# Antibody variants against a Bacteroidales DUF4248 protein

The starting design was an antibody Fv modelled against a DUF4248 domain-containing protein from Bacteroidales. All structures and outcomes described here were predicted by computation, and none was measured in an experiment.

Target sequence: MRQTKCIIVHLTGKRKTLAFGSIAAIFHHLTPEQVGCGYDYLRRAGLSGGGTVVTKRAIIQQTTLLTAPRGAGDGADD

Starting design: VH: QVQLVQSGAEVKKPGASVKVSCKAFGYTFTDHTIHWVRQAPGQGLEWVGWISPKDGSTNYAQKFQGRVTMTRDTSISTAYMELSRLRSDDTAVYYCARADLDSGTLGIWGQGTMVTVSS VL: DIQMTQSPSSVSASVGDRVTIACRASESVDFDLNWYQQRPGKAPQLLIYAADNLESGVPSRFSGSGSGTDFTLTINSLQPEDFATYYCQQNYLIPWTFGGGTKLEIK

The predicted pose of the binder on its target:
Amino acid sequence: MRQTKCIIVHLTGKRKTLAFGSIAAIFHHLTPEQVGCGYDYLRRAGLSGGGTVVTKRAIIQQTTLLTAPRGAGDGADD
Amino acid sequence: QVQLVQSGAEVKKPGASVKVSCKAFGYTFTDHTIHWVRQAPGQGLEWVGWISPKDGSTNYAQKFQGRVTMTRDTSISTAYMELSRLRSDDTAVYYCARADLDSGTLGIWGQGTMVTVSS
Amino acid sequence: DIQMTQSPSSVSASVGDRVTIACRASESVDFDLNWYQQRPGKAPQLLIYAADNLESGVPSRFSGSGSGTDFTLTINSLQPEDFATYYCQQNYLIPWTFGGGTKLEIK
Repeated sequence: MRQTKCIIVHLTGKRKTLAFGSIAAIFHHLTPEQVGCGYDYLRRAGLSGGGTVVTKRAIIQQTTLLTAPRGAGDGADD
Repeated sequence: QVQLVQSGAEVKKPGASVKVSCKAFGYTFTDHTIHWVRQAPGQGLEWVGWISPKDGSTNYAQKFQGRVTMTRDTSISTAYMELSRLRSDDTAVYYCARADLDSGTLGIWGQGTMVTVSS
Repeated sequence: DIQMTQSPSSVSASVGDRVTIACRASESVDFDLNWYQQRPGKAPQLLIYAADNLESGVPSRFSGSGSGTDFTLTINSLQPEDFATYYCQQNYLIPWTFGGGTKLEIK
């Protein structure tokens, strides 16, 4: 089973939830003002340690994207 | 009051680079991202990218990836946009704009810098 | 990328008229739609953010509405100073994109 890091960003004022593969991916799609914090802040916040970051705009938490093993069934999906 | 003041007009040849400055006044420079938006003569607005002065992080529209570099100098409250390998369709007015903290939208704009690339 | 389509591309109207400008997104941008006014030779100025919030200092004759993919800007009593080009812009996801603009000519 492959396990992939996943960062969930819930934009609380907008009731919108997005999933990202990295902190860098967040800031490829959203600005610091939209998230309520910057890249360096989020890098230091301890997400990998199971912490949740809460900002004025968002709730941010790292989790694991669980997938099925490749080759266990038919052809690969994305 | 709060304002952004940009460097003066530039005339460049194709293949050259240009670096436009944007100096911030009247607010804490590191608290707001700076966005760059350009406008070719008689045309609409095109988003180029943003920089966070706090940590120097950037994001560029894919069209400019590899040709644009955004930097800042926090000691003089100034953001920069450098565009390389210029071509005639880069002729435009380049604006810097400050993102508002609450709305995240572009409420404060510089006066614009005309960059002309002669073919 | 999210494409923003404005209509009409230009409009002629008289002082006192009500003018409506439309903006359509190629996919939902929720409420993350902004309107800018640009007078000739000037930088754009923010009019409306988050679809319907009036920026400070903007006259109340301007209003915005819509959500998702369809948005409108309305000017209820057109004034001579409203001669300008108007742009919609989404800030839902990077890259931020603008509509093609609507040039308002007052006659």

HC and LC mark the antibody's heavy and light chains, and numbering runs sequentially along each chain.

The Fv sat over a largely helical stretch of the target, from Phe27 to Gln34. HC Thr33 lay against target Pro32 and Glu33 and hydrogen-bonded to the glutamate, while HC Trp50, HC Ala99 and LC Trp96 packed along the same stretch. LC Ile94 met target His28 through Leu30, and the LC Asn91 backbone bonded to target Gln34. Around this centre, HC Asp102 formed salt bridges with target Lys56 and Arg57, and LC Asp32 with target Lys14 and Lys16.

## The heavy chain around target Glu33

The first design combined HC p.His32Arg + p.Thr33Asn in CDR-H1. His32 had only grazed target Glu33, whereas Thr33 had bonded to it through both backbone and side chain. Predicted binding was reduced. The variant could not be placed reliably on the target. Disturbing the threonine's fit was a plausible cause, but the two mutations could not be separated.

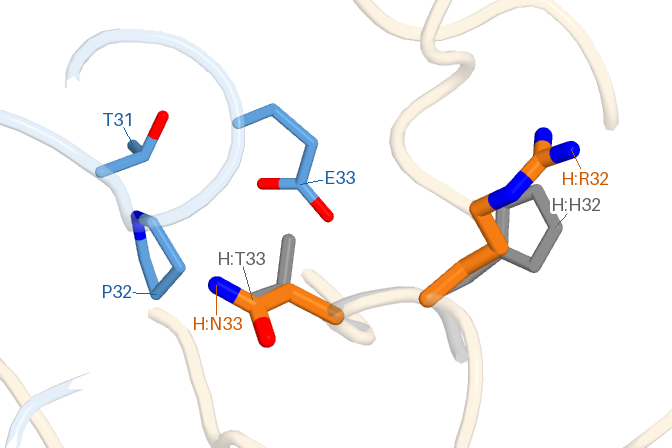
HC p.His32Arg + p.Thr33Asn overlaid on the earlier pose near target Thr31, Pro32 and Glu33, with old side chains gray, new ones orange and target residues blue. Only one of the repeated predictions is pictured each time, with dashes for its possible hydrogen bonds; the text counts only contacts that most of the models share.

HC p.Thr33Lys changed only the threonine that rested on target Pro32 and Glu33. This design came out behind the start in the prediction, with no dependable pose. A positive charge beside a glutamate can look attractive, but the long, flexible lysine probably could not reproduce threonine's close packing and hydrogen bonding.

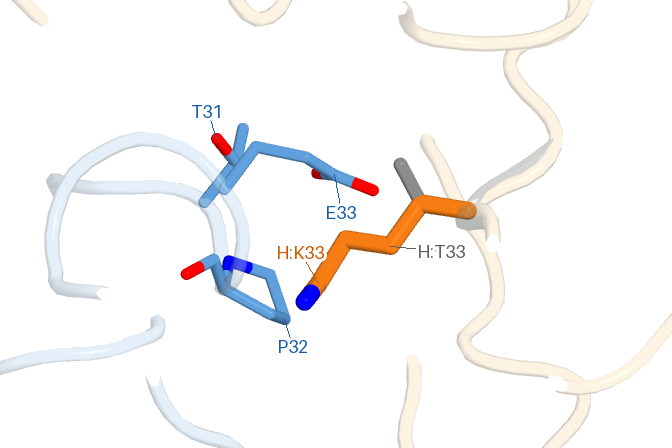
HC p.Thr33Lys overlaid on the earlier pose, with target Thr31, Pro32 and Glu33.

Next came HC p.Ser52Thr + p.Asp100Leu. Ser52 in CDR-H2 had made no consistent target contact, and Asp100 in CDR-H3 had just brushed target Glu33. Computed binding went down, and the pose was uncertain. The old contacts did not explain the loss, which could have come from either mutation.

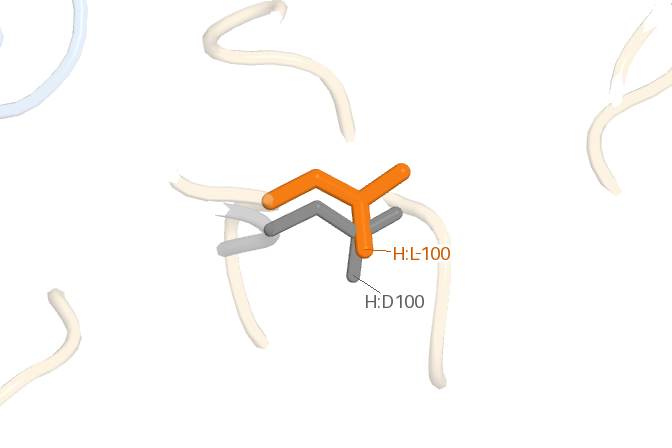
HC p.Asp100Leu, with no target residue near enough to be drawn.

## CDR-L3 and CDR-H3 along the central stretch

LC p.Ile94His replaced a CDR-L3 residue that lay against target His28, His29 and Leu30 and shared a backbone hydrogen bond with His29. Predicted binding was essentially unchanged, so the start remained the current lead. Histidine kept those contacts and bonded to the backbone of target His28, while HC Asn59 lost its bond to the His28 side chain. The gain and loss may have cancelled.

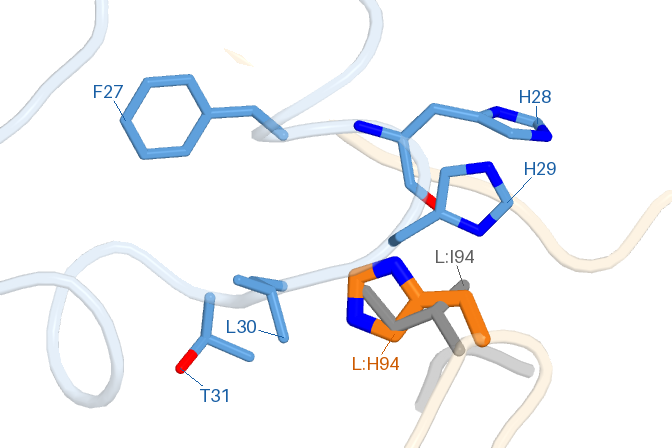
LC p.Ile94His beside target Phe27 through Thr31.

In CDR-H3, HC p.Gly104Thr put a side chain on a residue that had scarcely reached target Glu33. Computed binding went up sharply, and this design became the current lead. Thr104 packed against target Glu33, Gln34 and Arg57. It probably filled space that glycine had left empty, and its branched side chain may also have steadied the loop.

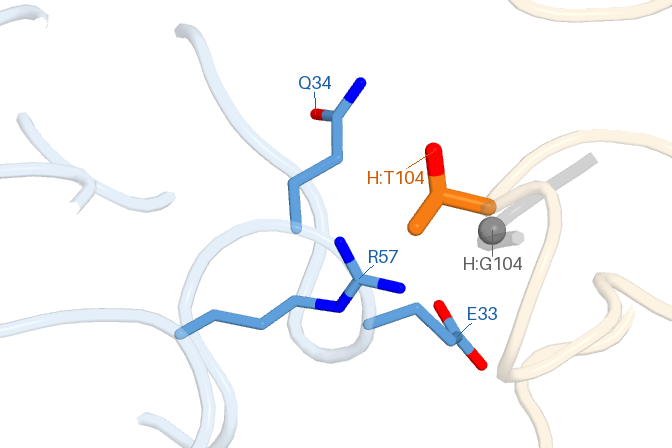
HC p.Gly104Thr with target Glu33, Gln34 and Arg57.

On that background, LC p.Ile94Tyr exchanged the isoleucine facing target His28, His29 and Leu30 for a phenolic ring. The design fell far behind the current lead in the prediction and gave no trustworthy pose. Since histidine had been tolerated, a ring as such was unlikely to be the problem. Tyrosine's greater length may have crowded a spot where the two backbones met.

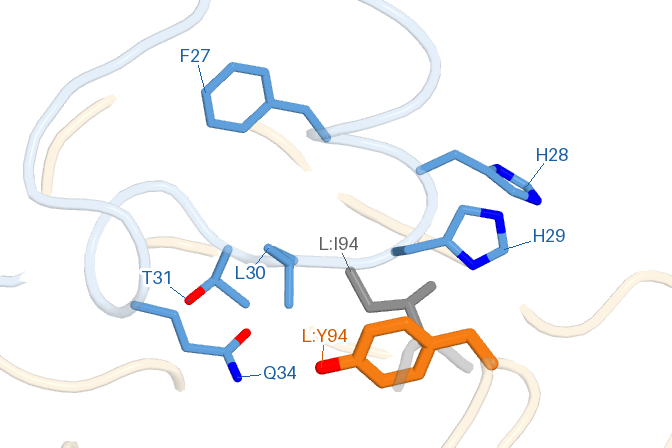
LC p.Ile94Tyr with target Phe27 through Thr31 and Gln34.

## CDR-H2 and CDR-H3 on the flanks

HC p.Asp55Pro removed a CDR-H2 aspartate that sat against target Asp40, close to a like charge. Predicted binding was reduced. Proline hardly reached Asp40, and LC Ile94 lost contact with target Leu30, although HC Leu101 gained packing on target Glu33. Any relief of repulsion was perhaps outweighed by lost packing or by proline's constraint on the loop.

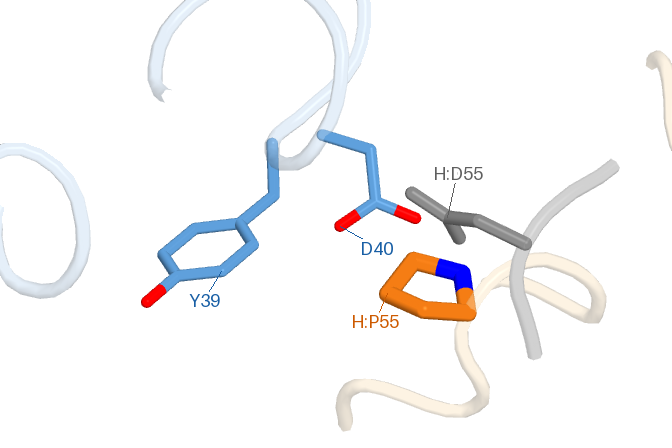
HC p.Asp55Pro near target Tyr39 and Asp40.

HC p.Asp55Pro + p.Thr104Gly paired that mutation beside target Asp40 with a return to glycine where threonine had touched target Glu33, Gln34 and Arg57. Computed binding dropped steeply, and no reliable pose emerged. The loss exceeded that from proline alone, supporting the inference that the side chain at HC 104 mattered.

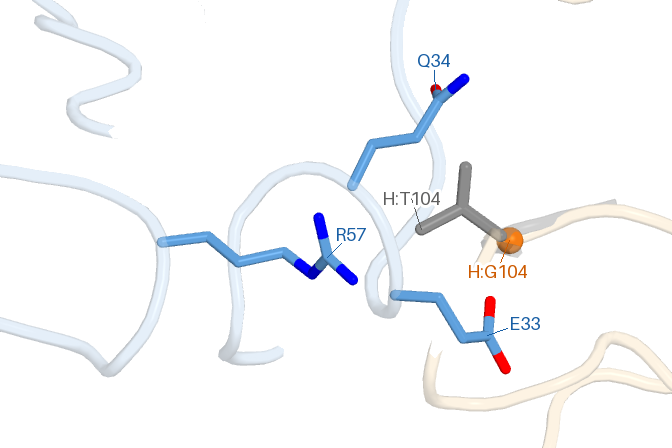
HC p.Thr104Gly overlaid on the earlier pose, with target Glu33, Gln34 and Arg57.

HC p.Ser57Trp enlarged a CDR-H2 residue that had no persistent contact with the target. This design came out ahead in the prediction and became the current lead, carrying HC Thr104 with it. The tryptophan lay against target Ala24, Phe27, His28 and Tyr39 and hydrogen-bonded to the Phe27 backbone, though LC Ile94 lost its packing on target Leu30. The broad indole apparently covered an aromatic patch that serine was too short to reach.

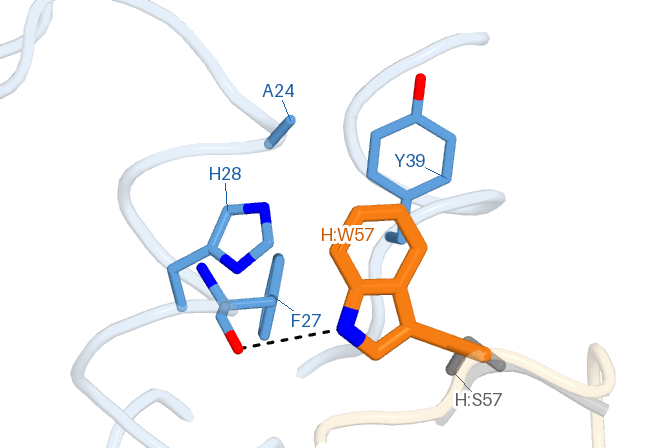
HC p.Ser57Trp with target Ala24, Phe27, His28 and Tyr39.

Nearby, HC p.Asn59His altered an asparagine that bonded to the backbone of target Phe27 and His28. Predicted binding stayed level, and the mutation was not kept. Histidine instead packed against target His28 and bonded to its side chain, while LC Ile94 regained target Leu30. This looked like an even exchange of contacts.

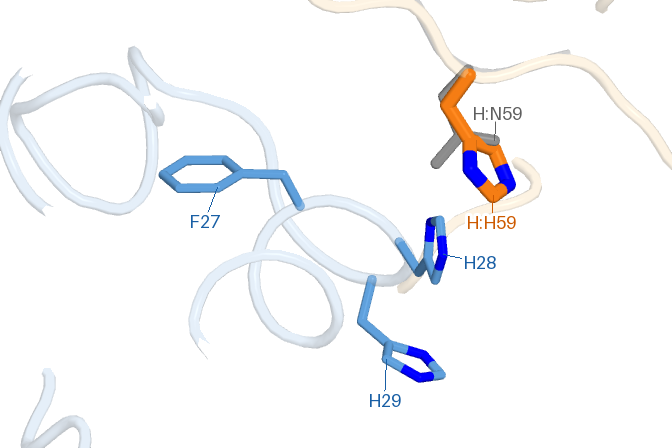
HC p.Asn59His beside target Phe27, His28 and His29.

## The central stretch and the target's lysines

HC p.Thr33Arg + LC p.Ile94Thr changed both the threonine on target Pro32 and Glu33 and the isoleucine on target His28 and His29. Predicted binding was greatly reduced, leaving the pose unresolved. Arginine may have fitted poorly, as suspected for lysine at this position, but the smaller, more polar residue at LC 94 could also have contributed.

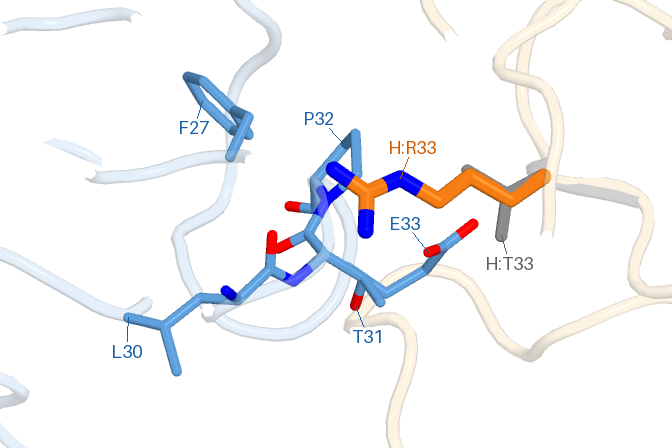
HC p.Thr33Arg overlaid on the earlier pose, with target Phe27 and Leu30 through Glu33.

The next design carried LC p.Phe31Asp + p.Tyr92Thr. Phe31 in CDR-L1 had lacked a stable target contact, while Tyr92 in CDR-L3 had leaned on target Lys16. Predicted binding improved, and both mutations joined the current lead. Asp31 formed a salt bridge with target Lys14, and Thr92 hydrogen-bonded to target Lys16. Acidic and polar groups plausibly suited these lysines better than aromatic rings did, although neither mutation was tested alone.

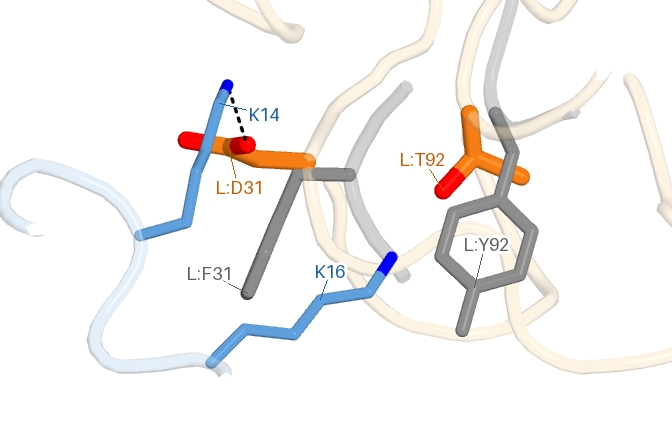
LC p.Phe31Asp + p.Tyr92Thr with target Lys14 and Lys16.

## The loops facing target His28 through Gln34

HC p.Asn59Phe replaced the asparagine that bonded to the backbone of target Phe27 and His28 and, in the current lead, also packed against His28. The design came out about even in the prediction and was set aside. Phenylalanine kept the packing without the hydrogen bonds. HC Trp57 lost its bond to target Phe27, while LC Asp32 gained packing on target Lys14. Together with the histidine result, this suggested that the asparagine's bonds were replaceable.

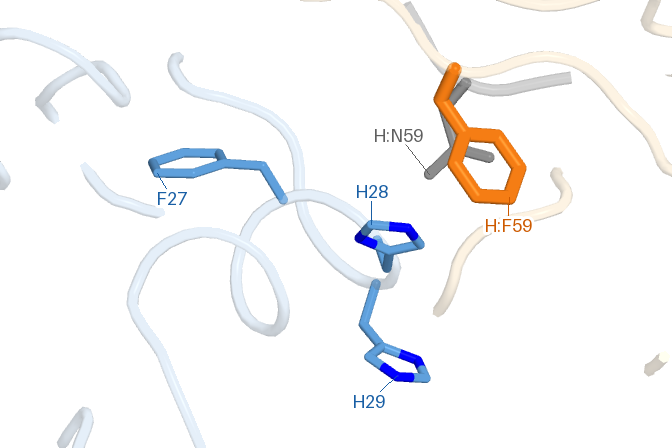
HC p.Asn59Phe with target Phe27, His28 and His29.

HC p.Asp100Tyr revisited the aspartate at the fringe of target Glu33. Computed binding went down. Tyrosine made equally little contact there, and HC Thr104 lost its packing on target Arg57, although HC Asp55 gained a bond to the backbone of target Tyr39. Asp100 may have helped shape CDR-H3, which would also fit the earlier decline of the design containing leucine here.

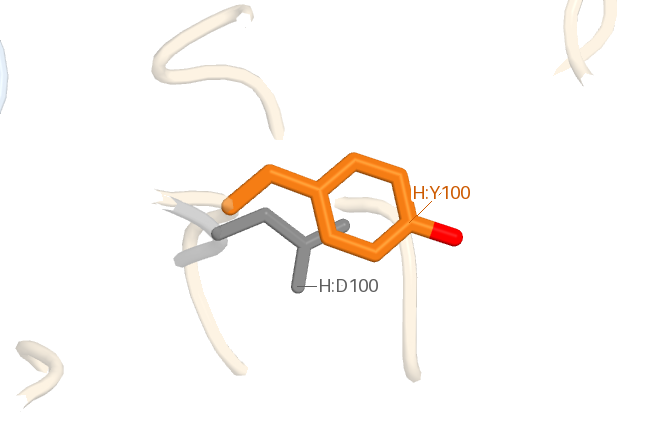
HC p.Asp100Tyr, with no target residue close enough to appear.

LC p.Leu93Tyr changed a leucine that by now only skimmed target His29 and Leu30. Predicted binding showed no clear change, and leucine was retained. Tyrosine found no lasting contact. The hydrogen bonds from LC Thr92 to target Lys16 and from LC Ile94 to target His29 disappeared, while HC Asp55 bonded to the backbone of target Tyr39. These shifts did not readily explain the even result.

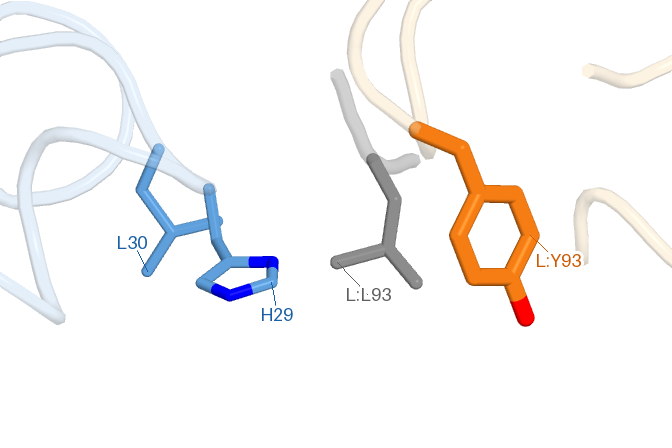
LC p.Leu93Tyr near target His29 and Leu30.

HC p.Ala99Val + LC p.Ile94Leu altered an alanine resting on target Glu33 and the isoleucine that packed against and backbone-bonded to target His29. Computed binding held about steady, so neither was carried forward. Valine stayed on Glu33, and leucine kept the backbone bond while touching target His28 through Thr31. HC Leu101 also gained packing on target Glu33, and LC Asp32 on target Lys14. Both sites seemed to accept modest aliphatic changes, but wider contact brought no predicted advantage.

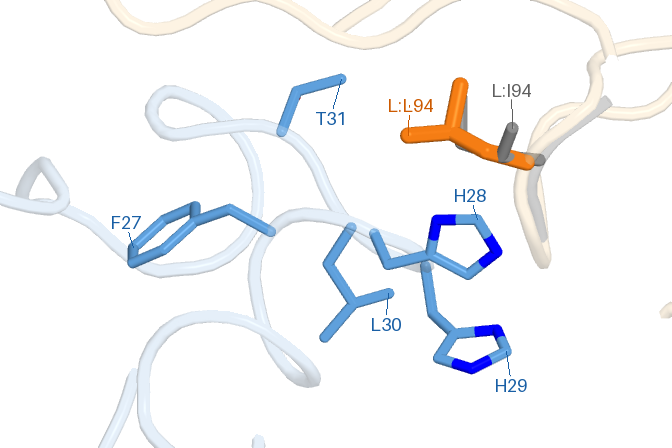
LC p.Ile94Leu beside target Phe27 through Thr31.

HC p.Thr104Ile removed the hydroxyl from the position lying against target Glu33, Gln34 and Arg57. The prediction put this design level with the current lead, which stayed in place. Isoleucine touched the same residues. Elsewhere, the LC Thr92 backbone bonded to target Gln34 and LC Ile94 reached target Thr31, while the HC Asp102 backbone lost its bond to target Arg57. Threonine's advantage over glycine therefore probably came from its branched bulk more than its hydroxyl.

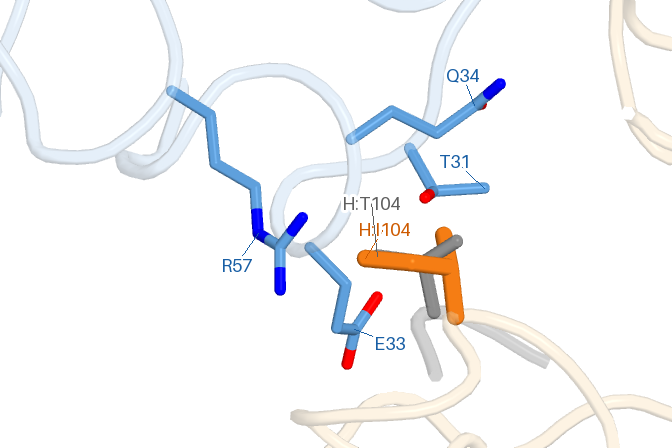
HC p.Thr104Ile with target Thr31, Glu33, Gln34 and Arg57.

## The whole interface

The best design of the series carried HC p.Ser57Trp + p.Gly104Thr and LC p.Phe31Asp + p.Tyr92Thr. It came out far ahead of the start in the prediction, and its interface was modelled with moderate confidence.

Final design: VH: QVQLVQSGAEVKKPGASVKVSCKAFGYTFTDHTIHWVRQAPGQGLEWVGWISPKDGWTNYAQKFQGRVTMTRDTSISTAYMELSRLRSDDTAVYYCARADLDSTTLGIWGQGTMVTVSS VL: DIQMTQSPSSVSASVGDRVTIACRASESVDDDLNWYQQRPGKAPQLLIYAADNLESGVPSRFSGSGSGTDFTLTINSLQPEDFATYYCQQNTLIPWTFGGGTKLEIK

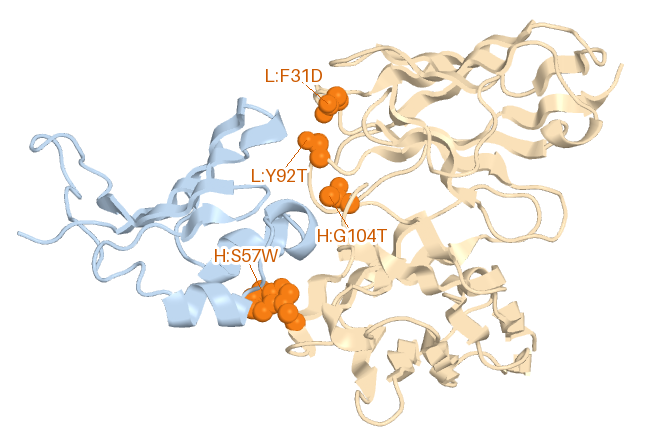
The final complex, with the target pale blue, the antibody pale orange and side chains that differ from the start as orange spheres.

Against this target, the predictions favored a close fit around target Thr31 to Gln34, supplied by HC Thr33, HC Trp50 and LC Trp96. The largest gain came from a branched side chain at HC 104, where threonine and isoleucine served about equally against target Glu33, Gln34 and Arg57. They also favored tryptophan at HC 57 over the target's aromatic patch and, as a pair, an acid at LC 31 and a small polar residue at LC 92 facing target Lys14 and Lys16. HC 59 and LC 93 tolerated the replacements tried, and LC 94 suited medium-sized residues such as isoleucine, leucine or histidine.

The choices to avoid, by the same predictions, were glycine at HC 104, long basic residues at HC 33, tyrosine at LC 94 and proline at HC 55. HC Asp100 was also best left alone, despite its slight contact with the target.